# Tuning a minibinder against a Vagococcus DUF3284 protein

The target is a DUF3284 domain-containing protein from Vagococcus, possibly one domain of a longer chain. Its binding site is formed by helices, strands and nearby loops, and mixes hydrophobic surfaces with charged side chains.

Target sequence: MKISKELNIPATYFYNKLVESVLYDVRKNTGEGINETDLEGVEYVKQFGSKDFARVTIEKLVPNTAYAYSTSTNRNNFNASYEIKQTGEQSCLVEYEEKMISHGTLQKFNDSLFQFVLGKIKKKRFIKMLEQMEESY

The starting minibinder has 70 residues: QIFIFFSSYLLFQLILEEIQAIKNGEASEEDVKEVKKFLKENGMLDHGLKFLLKFLLKKVRKKKKKKKKQ

The predicted pose of the binder on its target:
Amino acid sequence: MKISKELNIPATYFYNKLVESVLYDVRKNTGEGINETDLEGVEYVKQFGSKDFARVTIEKLVPNTAYAYSTSTNRNNFNASYEIKQTGEQSCLVEYEEKMISHGTLQKFNDSLFQFVLGKIKKKRFIKMLEQMEESY
Amino acid sequence: QIFIFFSSYLLFQLILEEIQAIKNGEASEEDVKEVKKFLKENGMLDHGLKFLLKFLLKKVRKKKKKKKKQ
């Protein structure tokens, strides 16, 4: 999934809110008071079900410009990246890309309607998140 | 206040991975129900996901019937 959206907020505001959320998640799941300056390269475990765990890695963190992370589960590897570009005094362009690579013997997906609906749900929720972040300004 | 946008989307994305595993026929009817419960408990169950999980449950049941006929 790729999304490109201009927001009526500066790049610094978007980046700072993103980092606040990342620090919250890291601290919640590790119990450690990790600061922004130590965040790149951090790896932690996140539980998302009774038997479901993900290893999360903070892959890239460039102030006001870029953020990337990855997850690894028994089923999938997932990568996500943000690129942030100032476009005006009170605006920025956010470019988001995610991709997932399935492990092992997973059968090829042939249900294009299911994938289409799932893709629409993901995009709608991500855009709503961006709009909520913009509205907090 | 702490903005939790990344934490919420990360959790949502991980749950969607579980939905895709169920779609691939790796999981049971009980797994669909557990995913639905988890989404509801975390305030993530909307109308779109509710309909998608209903469709998925129907597909899991059809696949189980085909295996019994073989």

The binder's first helix supplies most of the starting interface. Its Phe5 lies against target Met129 and Met133, its Phe6 against target Val22, Tyr67 and Tyr69, and its Leu10 against target Lys46 and Tyr69. Helix 2 reaches target Phe48, while helix 3 covers the target helix bearing Phe114 and Ile121.

All structures and binding changes here are computed by a model that evaluates predicted interfaces, and none is measured. Every mutation is in the binder, and each design is compared with the baseline, the best design so far.

## 1. Leu14 to Lys and Glu34 to Asp

Changing Leu14 to Lys and Glu34 to Asp raises predicted affinity. In helix 1, Leu14 touches target Phe48 and Ala54. Lysine keeps the Phe48 contact and adds a salt bridge to target Asp52, although it sits near the like charge of target Arg75.

In helix 2, the shorter Asp34 loses the hydrogen bond to target Ser50, and several backbone hydrogen bonds to target Ser21 disappear elsewhere. The salt bridge may outweigh these losses, but neither mutation is tested alone. Both enter the baseline.

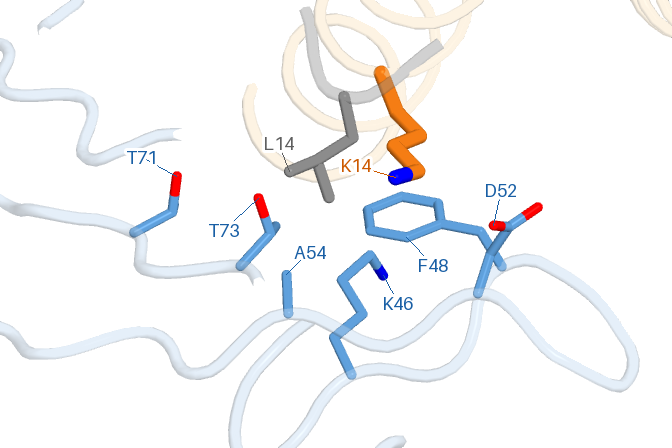
Leu14 to Lys, with the old side chain in gray, the new one in orange and target residues, including Phe48, Asp52 and Ala54, in blue. Only one of the repeated predictions is pictured each time, with dashes for its possible hydrogen bonds; the text goes by what most predictions agree on, which may be fewer bonds.

## 2. Leu16 to Tyr

With Leu16 to Tyr, predicted affinity falls sharply. The leucine, in helix 1, rests against target Lys122. The variant cannot be placed reliably on the target, so its contacts are unknown. A rigid ring with a polar hydroxyl may suit this spot less well than a compact hydrocarbon. The baseline keeps leucine.

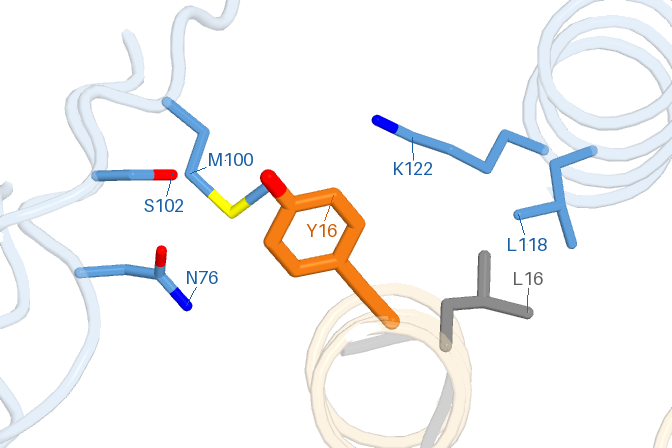
Leu16 to Tyr, overlaid on the earlier design's pose, near target Met100, Leu118 and Lys122.

## 3. Phe6 to Ala and Lys23 to Tyr

Predicted affinity falls steeply when Phe6 to Ala is paired with Lys23 to Tyr. Early in helix 1, Phe6 nestles among target Ser21, Val22, Asp25, Tyr67 and Tyr69. At the far end, Lys23 meets target Asp111 and Phe114.

No dependable complex emerges. Alanine plausibly leaves a cavity, and tyrosine removes a positive charge beside an aspartate, so either could be responsible. Both are discarded.

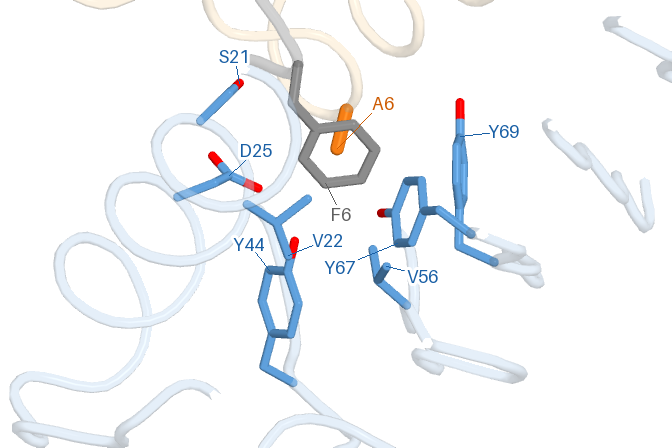
Phe6 to Ala among target Ser21, Val22, Asp25, Tyr67 and Tyr69.

## 4. Lys14 to Tyr and Glu17 to Ser

Lys14 to Tyr with Glu17 to Ser leaves predicted affinity about level. Tyr14 still touches target Phe48 and Asp52, with a hydrogen bond replacing the salt bridge. One turn along, Ser17 gives up glutamate's contact with target Met100 and only grazes target Asn76 and Phe78. The mutations may each be tolerated or may offset one another. The baseline stays as it is.

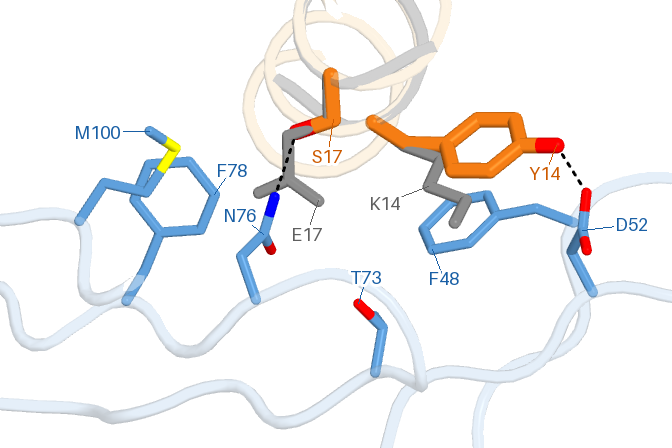
Lys14 to Tyr and Glu17 to Ser, with target Phe48, Asp52, Asn76, Phe78 and Met100.

## 5. Phe5 to Met and Leu52 to Met

Mutating Phe5 to Met and Leu52 to Met brings a large fall in predicted affinity. Phe5 sits against target Leu18, Met129 and Met133, while Leu52 in helix 3 fits among target Phe114, Val117, Leu118 and Ile121.

The variant's binding mode is uncertain. Methionine is hydrophobic but flexible, so shape may matter at one or both positions. Neither mutation is kept.

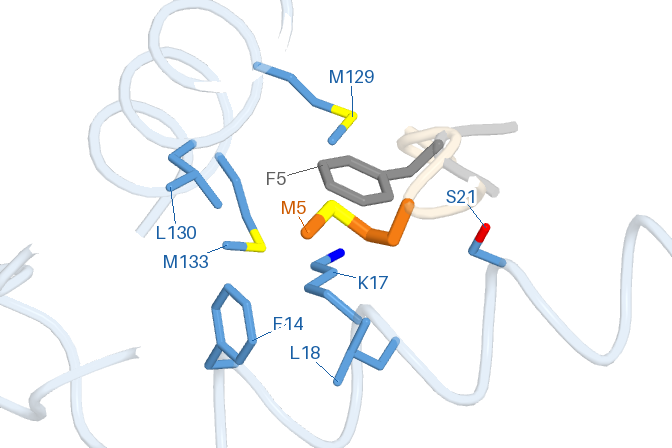
Phe5 to Met beside target Leu18, Met129, Leu130 and Met133.

## 6. Leu10 to Phe and Gly48 to Asn

Combining Leu10 to Phe with Gly48 to Asn sends predicted affinity far below the baseline. Leu10 contacts target Lys46, Phe48 and Tyr69, whereas Gly48 in helix 3 just brushes target Ile121. Both replacements add bulk and might crowd the interface, though the model offers no trustworthy arrangement in which to check this. The pair is dropped.

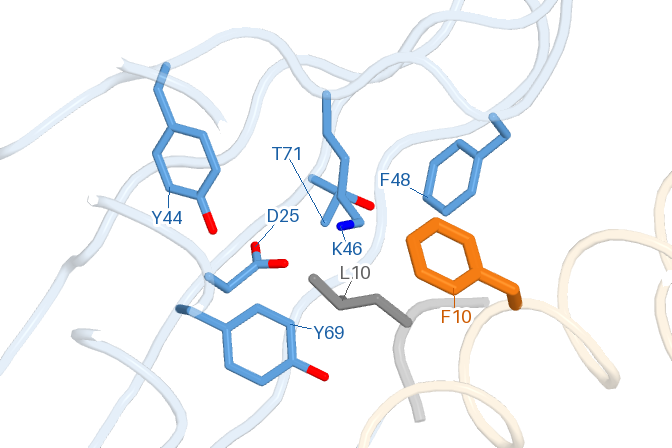
Leu10 to Phe, superimposed on the earlier design's pose, with target Lys46, Phe48 and Tyr69.

## 7. Leu10 to Trp

Leu10 to Trp alone makes predicted affinity fall heavily. Leucine's fit against target Lys46, Phe48 and Tyr69 again gives way to an uncertain complex. Together with design 6, this suggests that the space accepts a branched aliphatic side chain more readily than a large, flat ring. Leu10 stays.

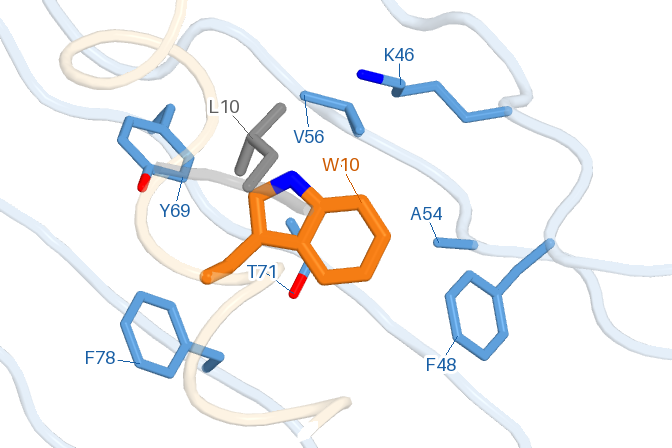
Leu10 to Trp amid target Lys46, Phe48, Val56 and Tyr69.

## 8. Phe12 to Tyr

A steep fall in predicted affinity follows Phe12 to Tyr. This helix 1 phenylalanine lies against target Lys122 and Arg125, whose long side chains can flank an aromatic ring. Tyrosine adds only a hydroxyl, yet the binder can no longer be positioned with confidence. The contacts do not explain so large an effect. Phe12 is retained.

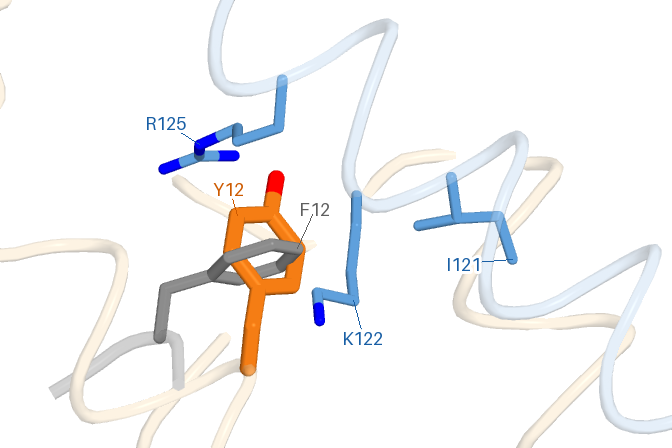
Phe12 to Tyr, laid onto the earlier design's pose, beside target Ile121, Lys122 and Arg125.

## 9. Glu18 to Arg

Predicted affinity rises with Glu18 to Arg. The glutamate, in helix 1, forms a salt bridge with target Arg75 but lies close to the negative target Asp52. Arginine gives up the first pairing and turns the likely repulsion into a salt bridge.

Binder Lys14 meanwhile leaves Asp52 and hydrogen-bonds to target Thr71. The charge reversal appears to give both binder residues a suitable partner, and Arg18 joins the baseline.

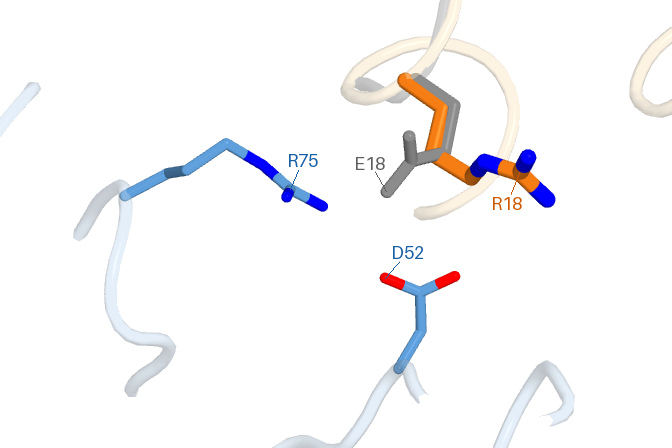
Glu18 to Arg with target Asp52 and Arg75.

## 10. Ser8 to Ile and Met44 to Trp

Ser8 to Ile together with Met44 to Trp lowers predicted affinity greatly. Ser8 in helix 1 hardly reaches the target, whereas isoleucine presses against target Lys122, Phe126 and Met129. In the loop before helix 3, Trp44 keeps methionine's contact with target Arg125 and adds target Ile121 and Lys122.

The binder shifts, however, and loses the hydrogen bonds from its Phe6 backbone to target Ser21 and from its Ser7 to target Asp25. The added bulk seems to gain local contacts at the expense of the overall fit. Neither mutation goes forward.

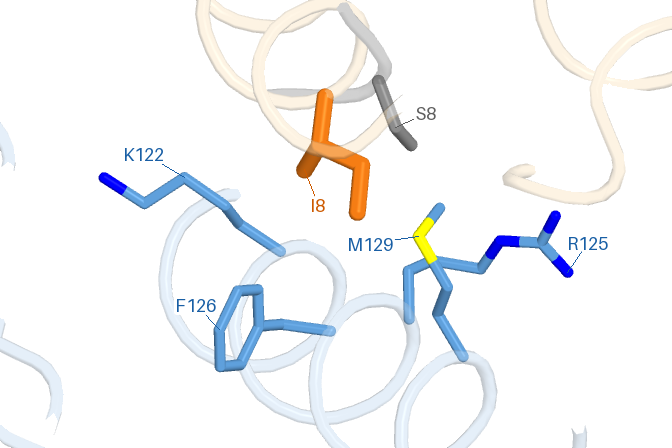
Ser8 to Ile, with the old binder laid onto the new pose, near target Lys122, Arg125, Phe126 and Met129.

## 11. Phe3 to Lys and Phe38 to Trp

After Phe3 to Lys and Phe38 to Trp, predicted affinity rises. Lys3, in the binder's opening loop, touches target Tyr24 as phenylalanine does. In helix 2, Trp38 extends the contact with target Phe48 to target Gly49 and Asp52.

The broader ring is a plausible source of the gain, although lysine may contribute. Both enter the baseline, despite the loss of the hydrogen bond between binder Ser7 and target Asp25.

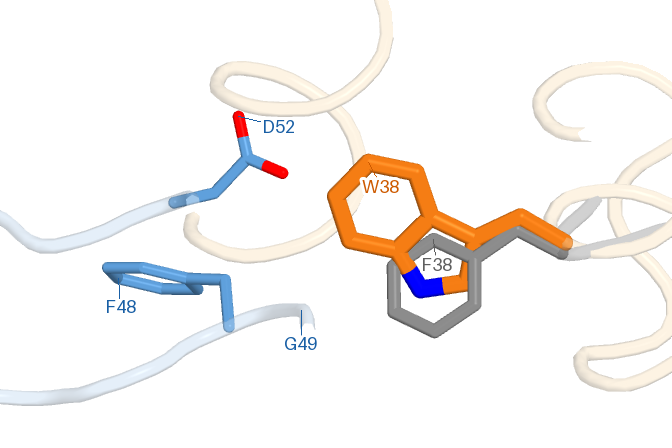
Phe38 to Trp next to target Phe48, Gly49 and Asp52.

## 12. Phe5 to Ile and Leu56 to Ile

Predicted affinity falls on changing Phe5 to Ile and Leu56 to Ile. Ile5 still meets target Met129 and Met133 and gains a backbone hydrogen bond to target Ser21, but no longer reaches target Leu18. In helix 3, position 56 touches target Phe114 either way. Poorer filling at position 5 is a reasonable, unisolated explanation. The baseline is unchanged.

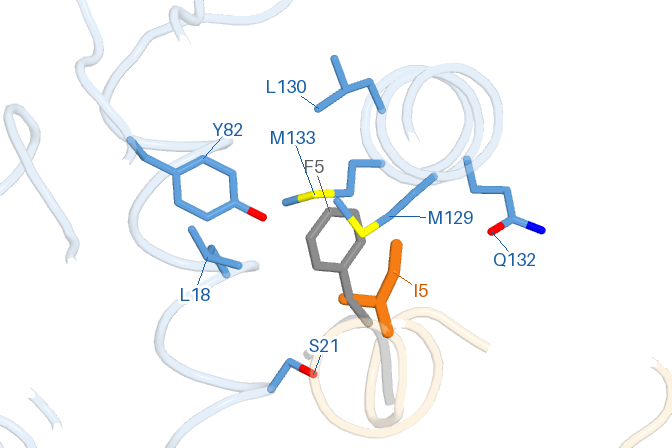
Phe5 to Ile among target Leu18, Ser21, Met129 and Met133.

## 13. Tyr9 to Arg and Lys23 to Arg

With Tyr9 to Arg and Lys23 to Arg, predicted affinity holds roughly steady. In helix 1, Arg9 replaces a hydrogen bond to target Glu98 with a salt bridge, hydrogen-bonds to target Tyr96, and stays against target Phe126 and Met129. Arg23 forms a salt bridge with target Asp111 and reaches target Gln115.

Charged groups shed water on entering an interface, a cost that may cancel the benefit of these pairings. Neither arginine is adopted.

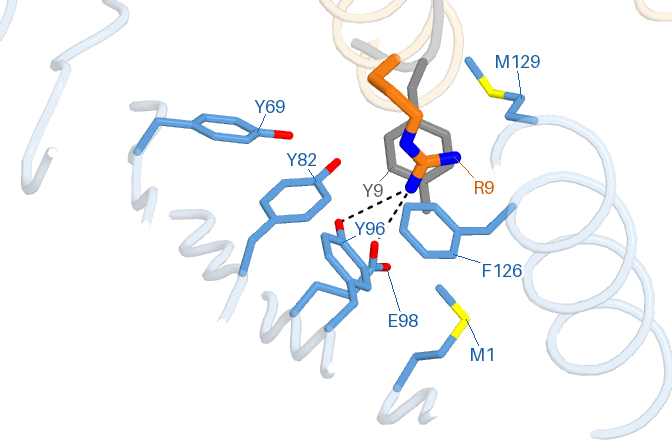
Tyr9 to Arg with target Tyr96, Glu98, Phe126 and Met129.

## 14. Tyr9 to Trp and Asn24 to Lys

Tyr9 to Trp plus Asn24 to Lys produces a rise in predicted affinity. Trp9 loses the hydrogen bond to target Glu98 but makes one to target Tyr96. It keeps target Phe126 and Met129 as neighbors and spreads onto target Met1 and Lys122. At the end of helix 1, position 24 trades target Lys108 for Phe109.

An indole offers both a wide nonpolar face and a hydrogen-bond donor, which may suit this pocket, though its share of the gain is unknown. Both mutations are carried forward.

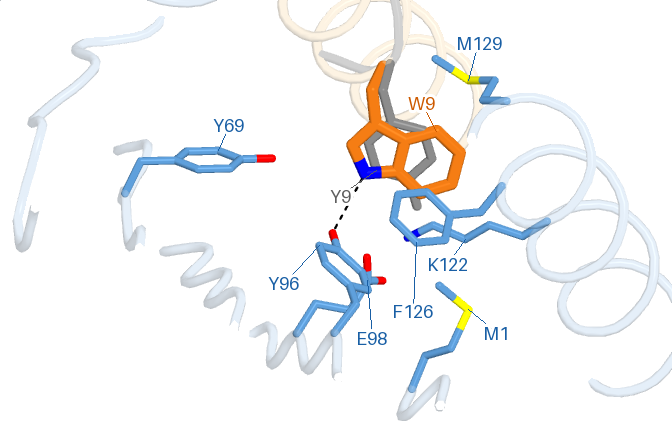
Tyr9 to Trp amid target Met1, Tyr96, Glu98, Lys122, Phe126 and Met129.

## 15. Ile2 to Pro and Gln20 to Asn

Predicted affinity scarcely moves with Ile2 to Pro and Gln20 to Asn. In the opening loop, proline meets target Lys17, Met133 and Ser136, just as isoleucine does. In helix 1, Asn20 preserves the hydrogen bond to target Gln115 but loses contact with target Leu118. Largely similar contacts fit the similar outcome, and the baseline stands.

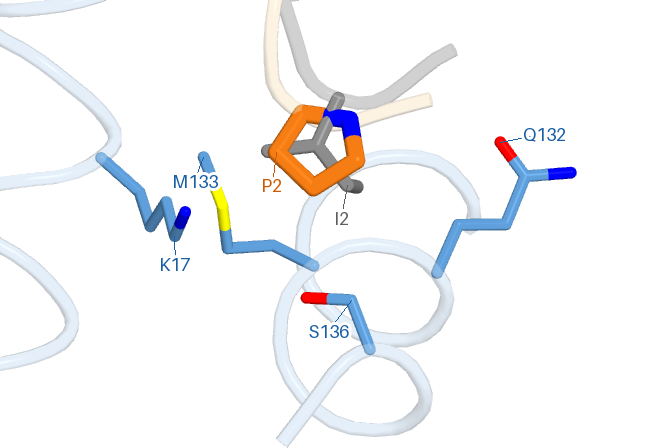
Ile2 to Pro near target Lys17, Met133 and Ser136.

## 16. Met44 to Gln

Met44 to Gln causes predicted affinity to fall sharply. Methionine lies along target Arg125, while the similarly sized but more polar glutamine makes only glancing contact. With design 10, this hints that the loop prefers a slender nonpolar side chain, although the contact change seems small for such a loss. Met44 remains.

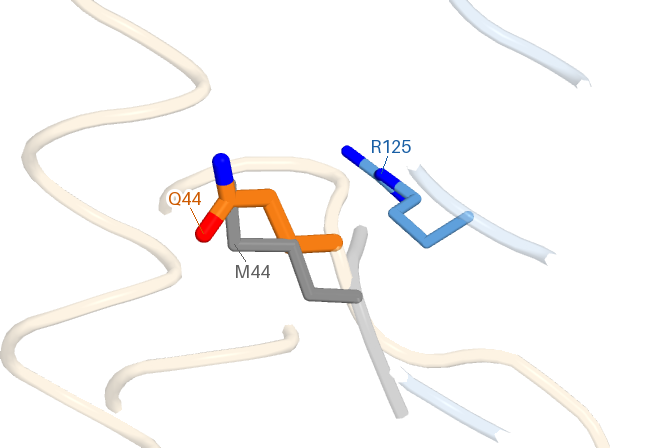
Met44 to Gln beside target Arg125.

## 17. Phe5 to Tyr and Leu16 to Gln

When Phe5 to Tyr accompanies Leu16 to Gln, predicted affinity falls. Tyr5 stays against target Leu18, Met129 and Met133 and hydrogen-bonds to target Tyr82, but loses target Leu130. Gln16 adds a hydrogen bond to target Lys122 and a contact with target Leu118. The new bonds may not repay the cost of burying polar groups, and the two effects cannot be separated. Both mutations are set aside.

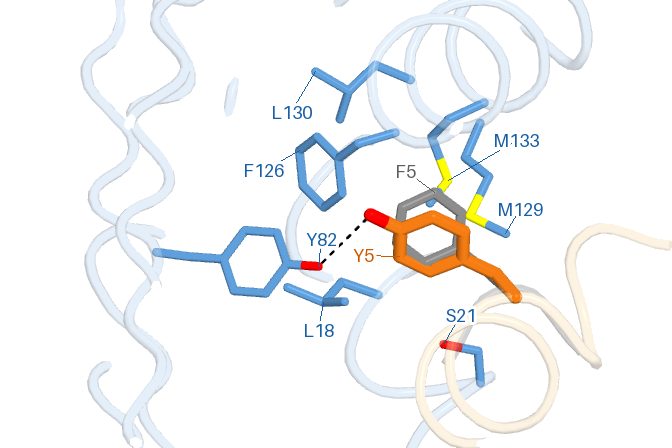
Phe5 to Tyr with target Leu18, Tyr82, Met129, Leu130 and Met133.

## What the predictions favor

The best overall is design 14, with predicted affinity far above the start and a confidently modelled interface. It carries Phe3 to Lys, Tyr9 to Trp, Leu14 to Lys, Glu18 to Arg, Asn24 to Lys, Glu34 to Asp and Phe38 to Trp.

Final sequence: QIKIFFSSWLLFQKILERIQAIKKGEASEEDVKDVKKWLKENGMLDHGLKFLLKFLLKKVRKKKKKKKKQ

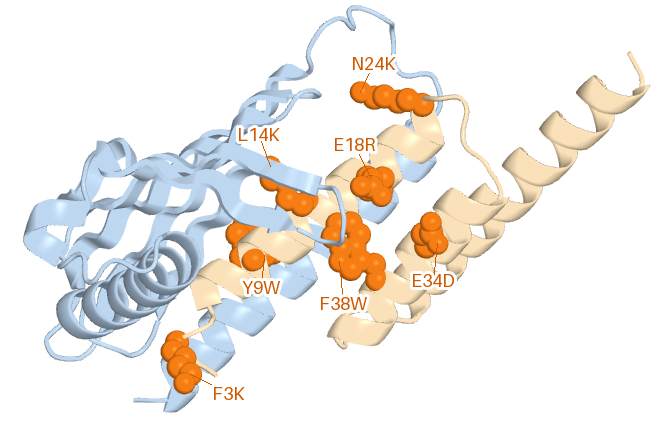
The whole final complex, with the target in pale blue, the binder in pale orange and side chains that differ from the start as orange spheres.

The predictions favor a binder whose first helix presents phenylalanine at positions 5, 6 and 12 and leucine at 10 and 16, supported by Met44 in the loop and Leu52 in helix 3. Single mutations back this at positions 10, 12, 16 and 44, while the evidence at 5, 6 and 52 comes from pairs.

Larger rings appear welcome in two places: binder position 9, between target Tyr96 and Phe126, and position 38, over target Phe48. Each tryptophan arrives with a second mutation, so its own contribution is inferred. Near target Asp52, the predictions favor arginine over glutamate at binder position 18, and seem to suit a side chain at 14 that combines hydrocarbon surface with a polar tip, such as lysine or tyrosine.

They disfavor aromatic bulk at binder positions 10 and 16, added polarity at the hydrophobic contacts, and enlargements that shift the binder from its seat. Extra hydrogen bonds or salt bridges do not by themselves ensure higher predicted affinity, and the favored designs all keep the central phenylalanines and leucines in place.